Minibinder variants against a DUF2442 domain-containing protein

A serine, just after a proline in a surface loop, sits at the heart of the site on this DUF2442 domain-containing protein from Pseudomonadota. Nearby strands add a histidine and several acidic residues. The starting design, a 90-residue minibinder, faces this surface with its third and fourth helices. All structures and outcomes here are computational predictions, untested by experiment.

Target sequence: MDFSTSSEADFPEPVSVRFDEGNFWTALKDGRVIGVPLIWFPRLFNATAEQLEKYELSPSGIHWDEIDEDISVKSIVLGYKSHEFRAADAA

Starting design, the first lead: MSLKEVGRKLELAKAAKDKYAKTGDLGAADELLRLAREIALTVGPEAIEKYEFIRTDVDAHIDKGRSAEKGYKIFNDFAKYVERYIAANQ

Modelled complex:
Amino acid sequence: MDFSTSSEADFPEPVSVRFDEGNFWTALKDGRVIGVPLIWFPRLFNATAEQLEKYELSPSGIHWDEIDEDISVKSIVLGYKSHEFRAADAA
Amino acid sequence: MSLKEVGRKLELAKAAKDKYAKTGDLGAADELLRLAREIALTVGPEAIEKYEFIRTDVDAHIDKGRSAEKGYKIFNDFAKYVERYIAANQ
């Protein structure tokens, strides 16, 4: 229950992830559900459906160890893209 | 902070991470987080982002017994990023 070491009001822990054709949808402990375009994260966009389903959650975010991608709750809430994202690469 | 000092602090942070992971020593966890923060503030925004990942998962391990393994994986990425920074700026 103690949240003194993290900004739970701003960046609540993820509780589940779902995928559709263009997005992943992260449910957070505060009840929000946030959709994020897969194309913002080239490693996710280019992953197979099987690889996308192999994620783990931690208080910091979502982790896909097989494809070496980690996405923070902060990035999800604030709409940050992968450091590898380039509009030209996505085209 | 000089590139030499960044490198020295990185080696100390690696040792602190290994000690905390092996023993649970809270002094080692504090050392790890302090050193990683100091390095990240010198290196820049991408390093700061990695530091925040590490801190969040390590703090959850300390405070709530949650696994720190994802925090440790990100620390390894942080270390590689800092090593590339040092090499690029010599």

Lys70Val, in binder helix 4, is predicted to boost binding. The lysine forms salt bridges with target Glu56 and Asp65; valine gives these up but stays against target Ser58 and His63. A compact nonpolar group may suit this spot better than a long charged one, and binder Lys50 also gains a salt bridge to target Asp70. This mutant becomes the current lead.

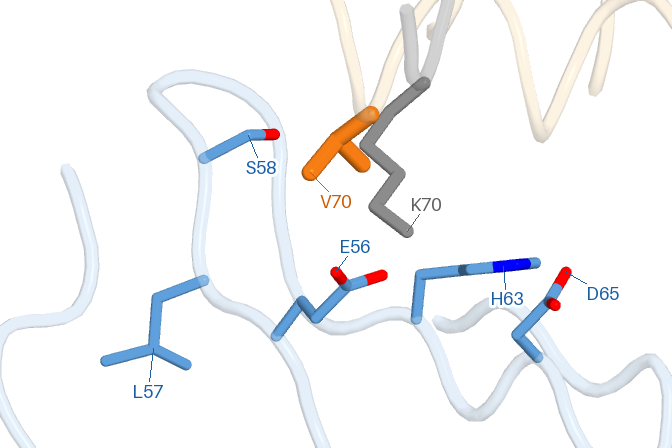
Lys70Val, with the old side chain in gray, the new one in orange, and target Glu56, Leu57, Ser58, His63 and Asp65 in blue. Each close-up shows one of several predicted models, with close polar atoms joined by dashes; the discussion ignores those that don't recur across predictions.

Glu49Asp/Val70Leu is predicted to diminish binding sharply. In helix 3, the shorter aspartate loses the hydrogen bond to target His83 and hardly reaches that residue. The leucine leaves target His63 and lies against target Glu56, Leu57 and Ser58. Either weakened histidine contact could be responsible.

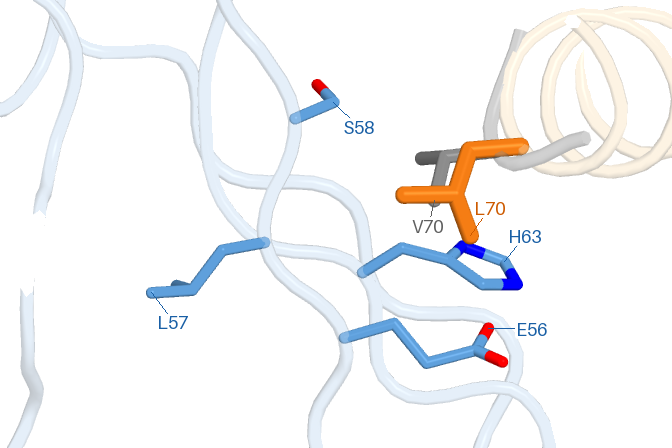
Val70Leu beside target Glu56, Leu57, Ser58 and His63.

With Arg66Phe, in the loop between helices 3 and 4, predicted binding is greatly diminished. Phenylalanine still rests on target Pro59 but cannot replace arginine's salt bridge to target Glu13, suggesting that the positive charge is useful despite target Lys29 nearby.

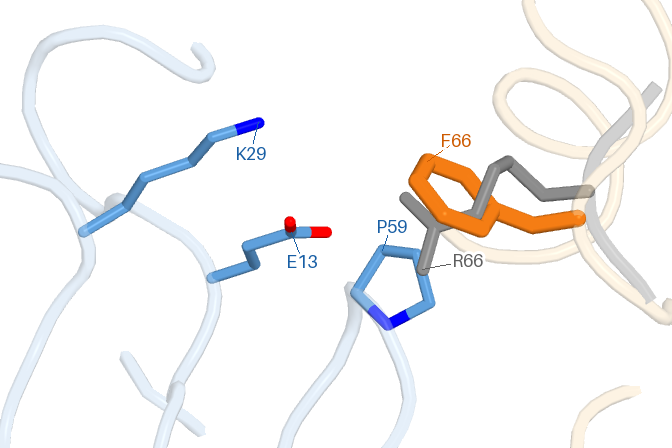
Arg66Phe with target Glu13, Lys29 and Pro59.

The triple mutant Glu46Asp/Asp57Leu/Ile74Val is predicted to diminish binding severely. In the current lead, Glu46 touches target His83, Asp57 hydrogen bonds to target Ser58 and the backbone of target Ser60, and Ile74 lies against target His63 and Asp70. The mutant cannot be placed reliably on the target. Leucine's inability to form side-chain hydrogen bonds is a plausible cause, though the two shortened side chains may contribute.

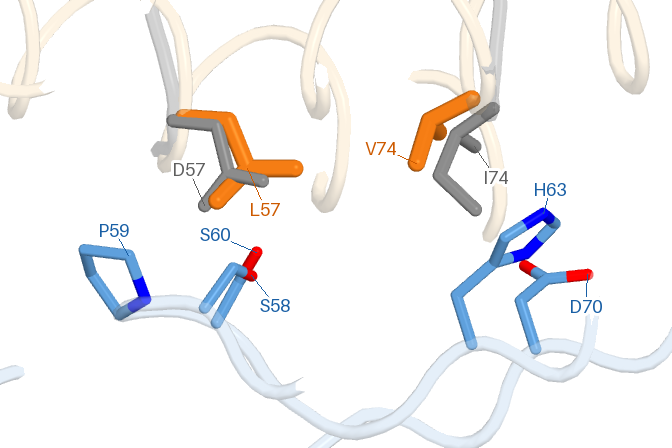
Asp57Leu and Ile74Val, overlaid on the earlier design's pose, with target Ser58, Pro59, Ser60, His63 and Asp70.

Asp57Glu, in helix 3, is predicted to diminish binding drastically. The charge is unchanged, yet no dependable binding arrangement remains. The hydrogen bonds to target Ser58 and Ser60 probably require a carboxylate at just the reach of aspartate, with no room for another methylene.

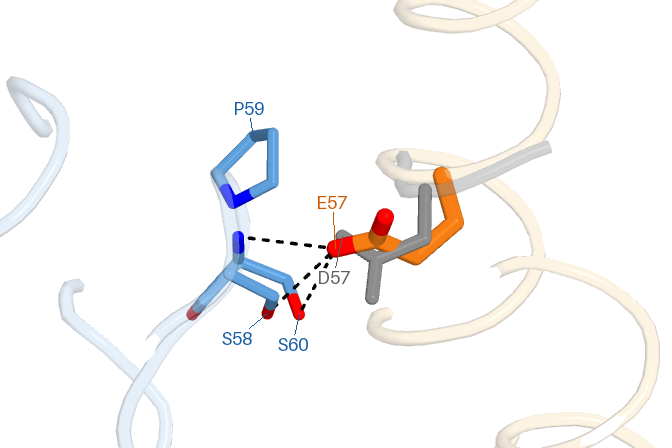
Asp57Glu next to target Ser58, Pro59 and Ser60.

Pairing two helix 3 substitutions, Lys50Arg/Glu52Leu strongly diminishes predicted binding. The original residues form salt bridges with target Asp70 and Lys74, respectively, whereas the mutant's placement is uncertain. Leucine removes a charge and arginine reshapes one, but their effects cannot be separated.

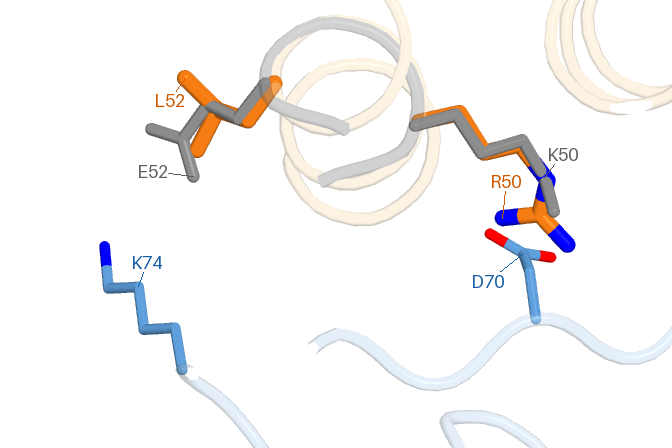
Glu52Leu and Lys50Arg, overlaid on the earlier design's pose, with target Asp70 and Lys74.

Glu46Asp/Ile74Trp is expected to diminish binding substantially. Aspartate loses the contact with target His83. Tryptophan keeps isoleucine's partners, target His63 and Asp70, while spreading onto target Ile71 and Ser72 and hydrogen bonding to target Ser60. However, the binder shifts, separating its Glu49 from target His83 and its Lys50 from target Asp70. The bulky ring may gain its contacts by displacing the rest of the interface.

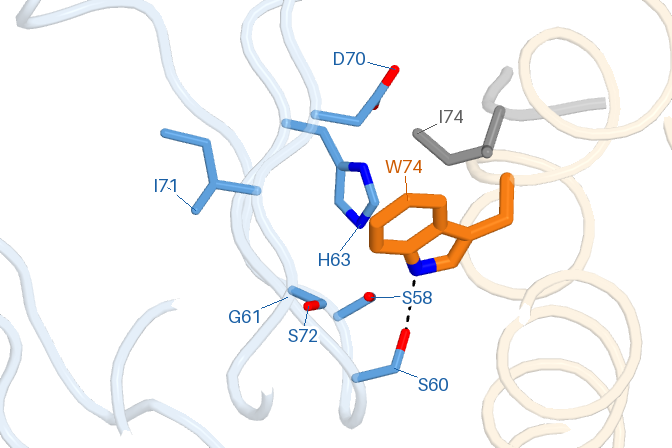
Ile74Trp among target Ser60, His63, Asp70, Ile71 and Ser72.

For Phe53Leu/Lys64Arg/Ile74Leu, the prediction is greatly diminished binding. In the current lead, Phe53 covers target Ser60, Gly61, Asp70 and Ser72, Lys64 pairs with target Glu8, and Ile74 meets target His63 and Asp70. No convincing complex emerges for the mutant. Each substitution preserves nonpolar or basic character, so shape probably matters at one or more of these positions.

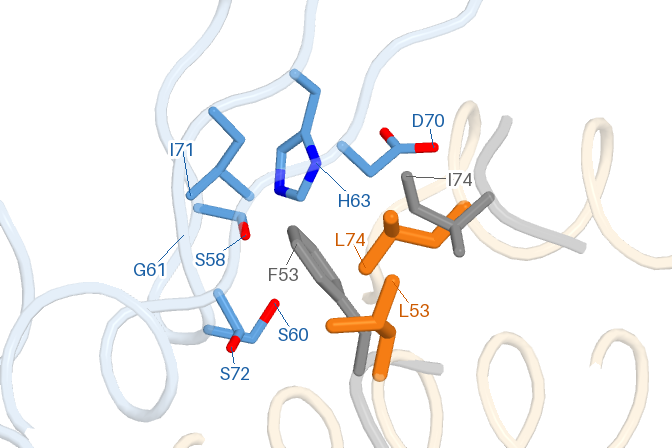
Phe53Leu and Ile74Leu with target Ser60, Gly61, His63, Asp70 and Ser72.

Tyr72Phe/Tyr81His, in helix 4, is predicted to boost binding. Neither position contacts the target consistently, before or after. Binder Asp77 gains a hydrogen bond to target His63, which hints at an indirect effect, but the substituted residues' own contacts offer no explanation. Both substitutions join the current lead.

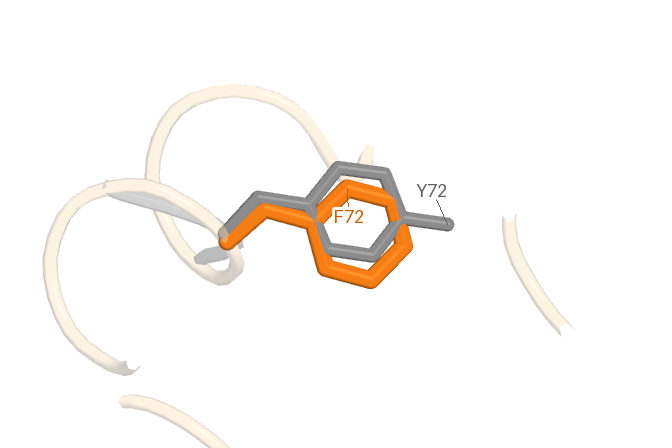
Tyr72Phe, with no target residue near enough to be drawn.

Glu52Gln diminishes predicted binding. Glutamate forms a salt bridge with target Lys74, which the similarly sized but neutral glutamine only grazes. This points to the negative charge as the useful feature.

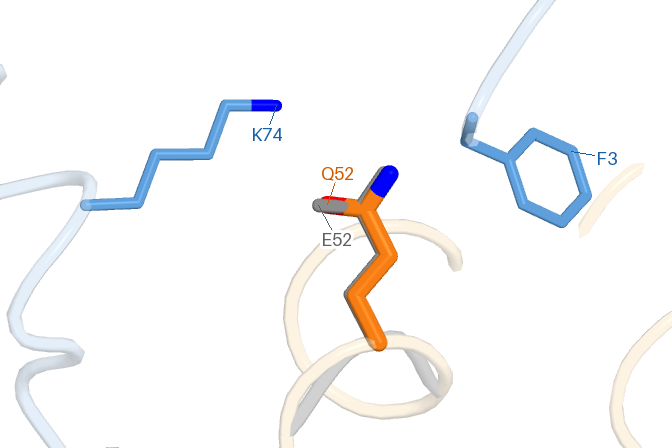
Glu52Gln with target Phe3 and Lys74.

Arg66Lys leaves predicted binding essentially unchanged. Lysine keeps both the salt bridge to target Glu13 and the contact with target Pro59, so either basic residue appears to serve. The current lead retains arginine.

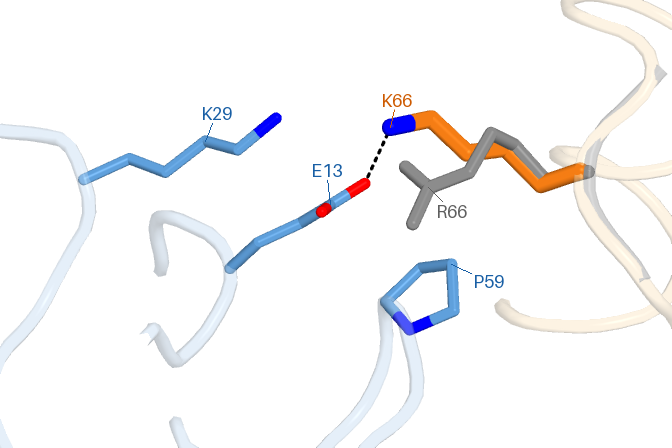
Arg66Lys beside target Glu13, Lys29 and Pro59.

Phe53His/Arg66Gln is predicted to diminish binding steeply. Histidine occupies much of phenylalanine's patch and adds a hydrogen bond to target Ser60. Glutamine reduces the salt bridge with target Glu13 to a hydrogen bond and leaves target Pro59. Binder Glu52 also loses its bridge to target Lys74. A more polar residue at the center, the lost loop charge, or both may be responsible.

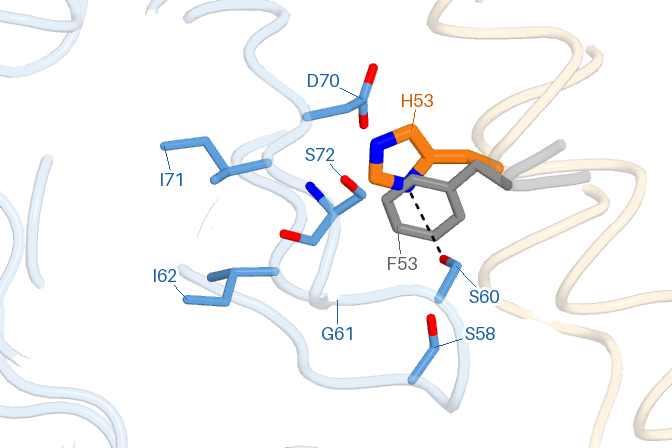
Phe53His with target Ser60, Gly61, Asp70, Ile71 and Ser72.

With Glu49Arg/Lys73Asn, binding is predicted to diminish. Arginine gives up glutamate's hydrogen bond to target His83 and finds no lasting partner. In helix 4, asparagine loses contact with target His63 and offers target Glu56 a hydrogen bond in place of a salt bridge. The bridge from binder Glu52 to target Lys74 disappears too, so the cost may be spread across several contacts.

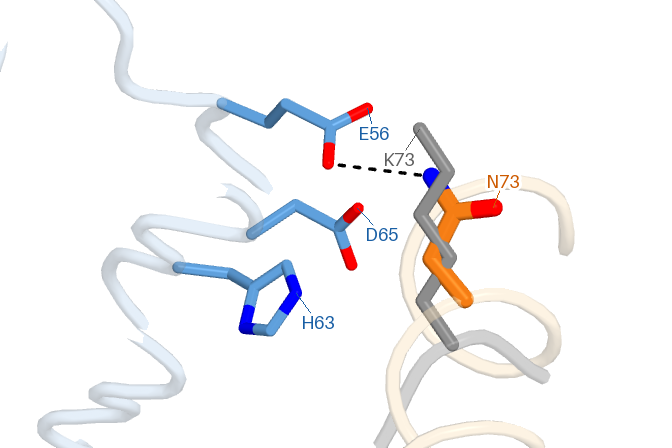
Lys73Asn near target Glu56, His63 and Asp65.

Thr56Asp, in helix 3, is predicted to boost binding. Threonine rests against target Ser60, whereas aspartate hydrogen bonds to target Ser6, near the chain's start. This new polar link may outweigh the contacts that binder Ile74 and Asp77 lose with target His63. The mutant becomes the current lead.

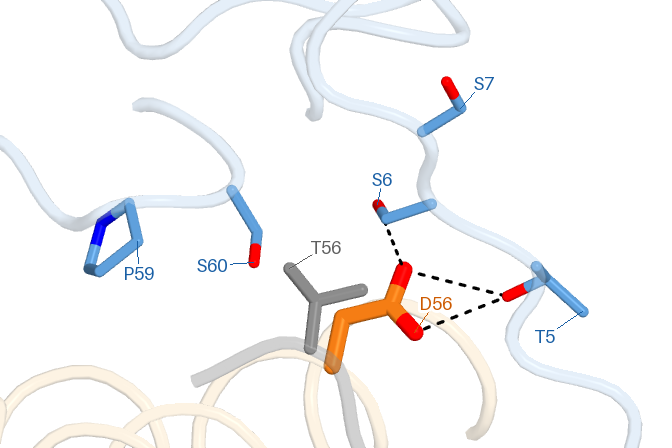
Thr56Asp with target Thr5, Ser6, Ser7, Pro59 and Ser60.

On its own, Lys73Asn is predicted to diminish binding severely. Without the lysine that pairs with target Glu56 and lies along target His63, the binder has no well-defined placement. Its length and charge probably both help. The earlier double mutant containing this substitution suffers less, so the size of the penalty seems to depend on the surrounding sequence.

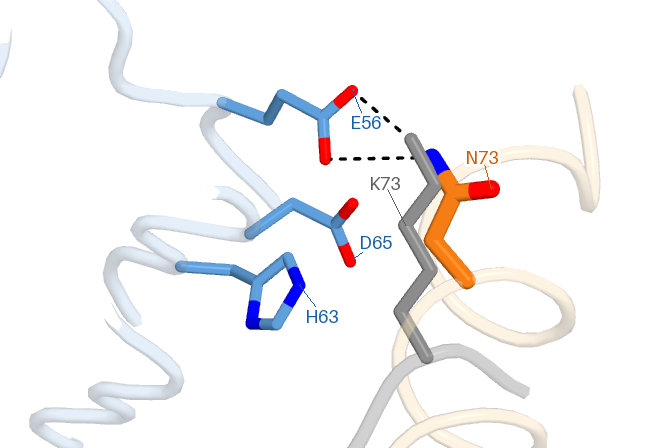
Lys73Asn alongside target Glu56, His63 and Asp65.

Phe53Met/Asp56Ile/Arg66Lys is predicted to boost binding. Methionine covers the same target residues as phenylalanine, and a backbone hydrogen bond now links it to target Ser60. Isoleucine trades the hydrogen bond to target Ser6 for packing against target Pro59 and Ser60. Lysine preserves the bridge to target Glu13, and binder Ile74 regains target His63. A closer fit around the target loop is a reasonable explanation, though no single substitution can be credited. All three are carried forward.

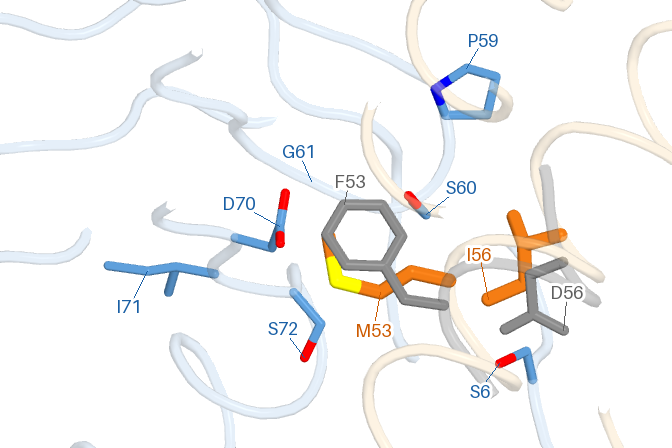
Phe53Met and Asp56Ile with target Ser6, Pro59, Ser60, Gly61, Asp70, Ile71 and Ser72.

This mutant is the best design overall. It differs from the start by Phe53Met/Thr56Ile/Arg66Lys/Lys70Val/Tyr72Phe/Tyr81His, which together are predicted to boost binding greatly, with a confidently modelled interface.

Final design: MSLKEVGRKLELAKAAKDKYAKTGDLGAADELLRLAREIALTVGPEAIEKYEMIRIDVDAHIDKGKSAEVGFKIFNDFAKHVERYIAANQ

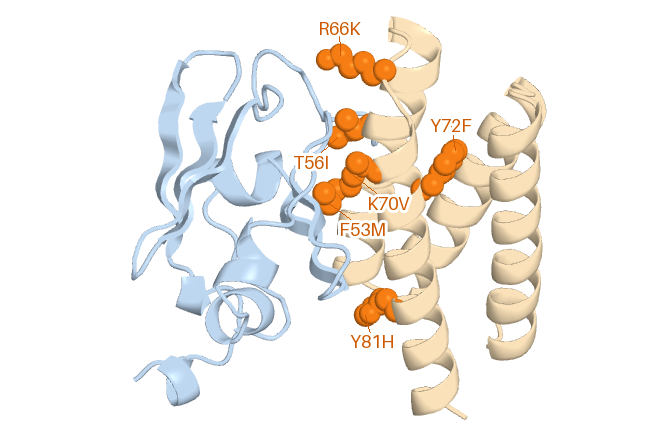
The final complex, with the target in pale blue, the binder in pale orange, and side chains that differ from the start as orange spheres.

The predictions favor a binder that fits closely around the target loop from Ser58 to Gly61. On helix 3, that means aspartate at 57 for hydrogen bonding and methionine or phenylalanine at 53 to span the loop and neighboring strand. Binder position 56 is more permissive, accepting aspartate or, in the final combination, isoleucine. On helix 4, valine at 70 and isoleucine at 74 supply compact packing against target His63, while Phe72 and His81 are favored as a pair without direct contact.

Around this center, the predictions favor complementary polar partners: binder Glu52 for target Lys74, binder Lys73 for target Glu56, lysine or arginine at binder position 66 for target Glu13, and probably binder Glu49 for target His83. They disfavor removing those charges or lengthening binder Asp57. Tryptophan at binder position 74 and leucine or histidine at 53 also look best avoided, although each appears only alongside other substitutions.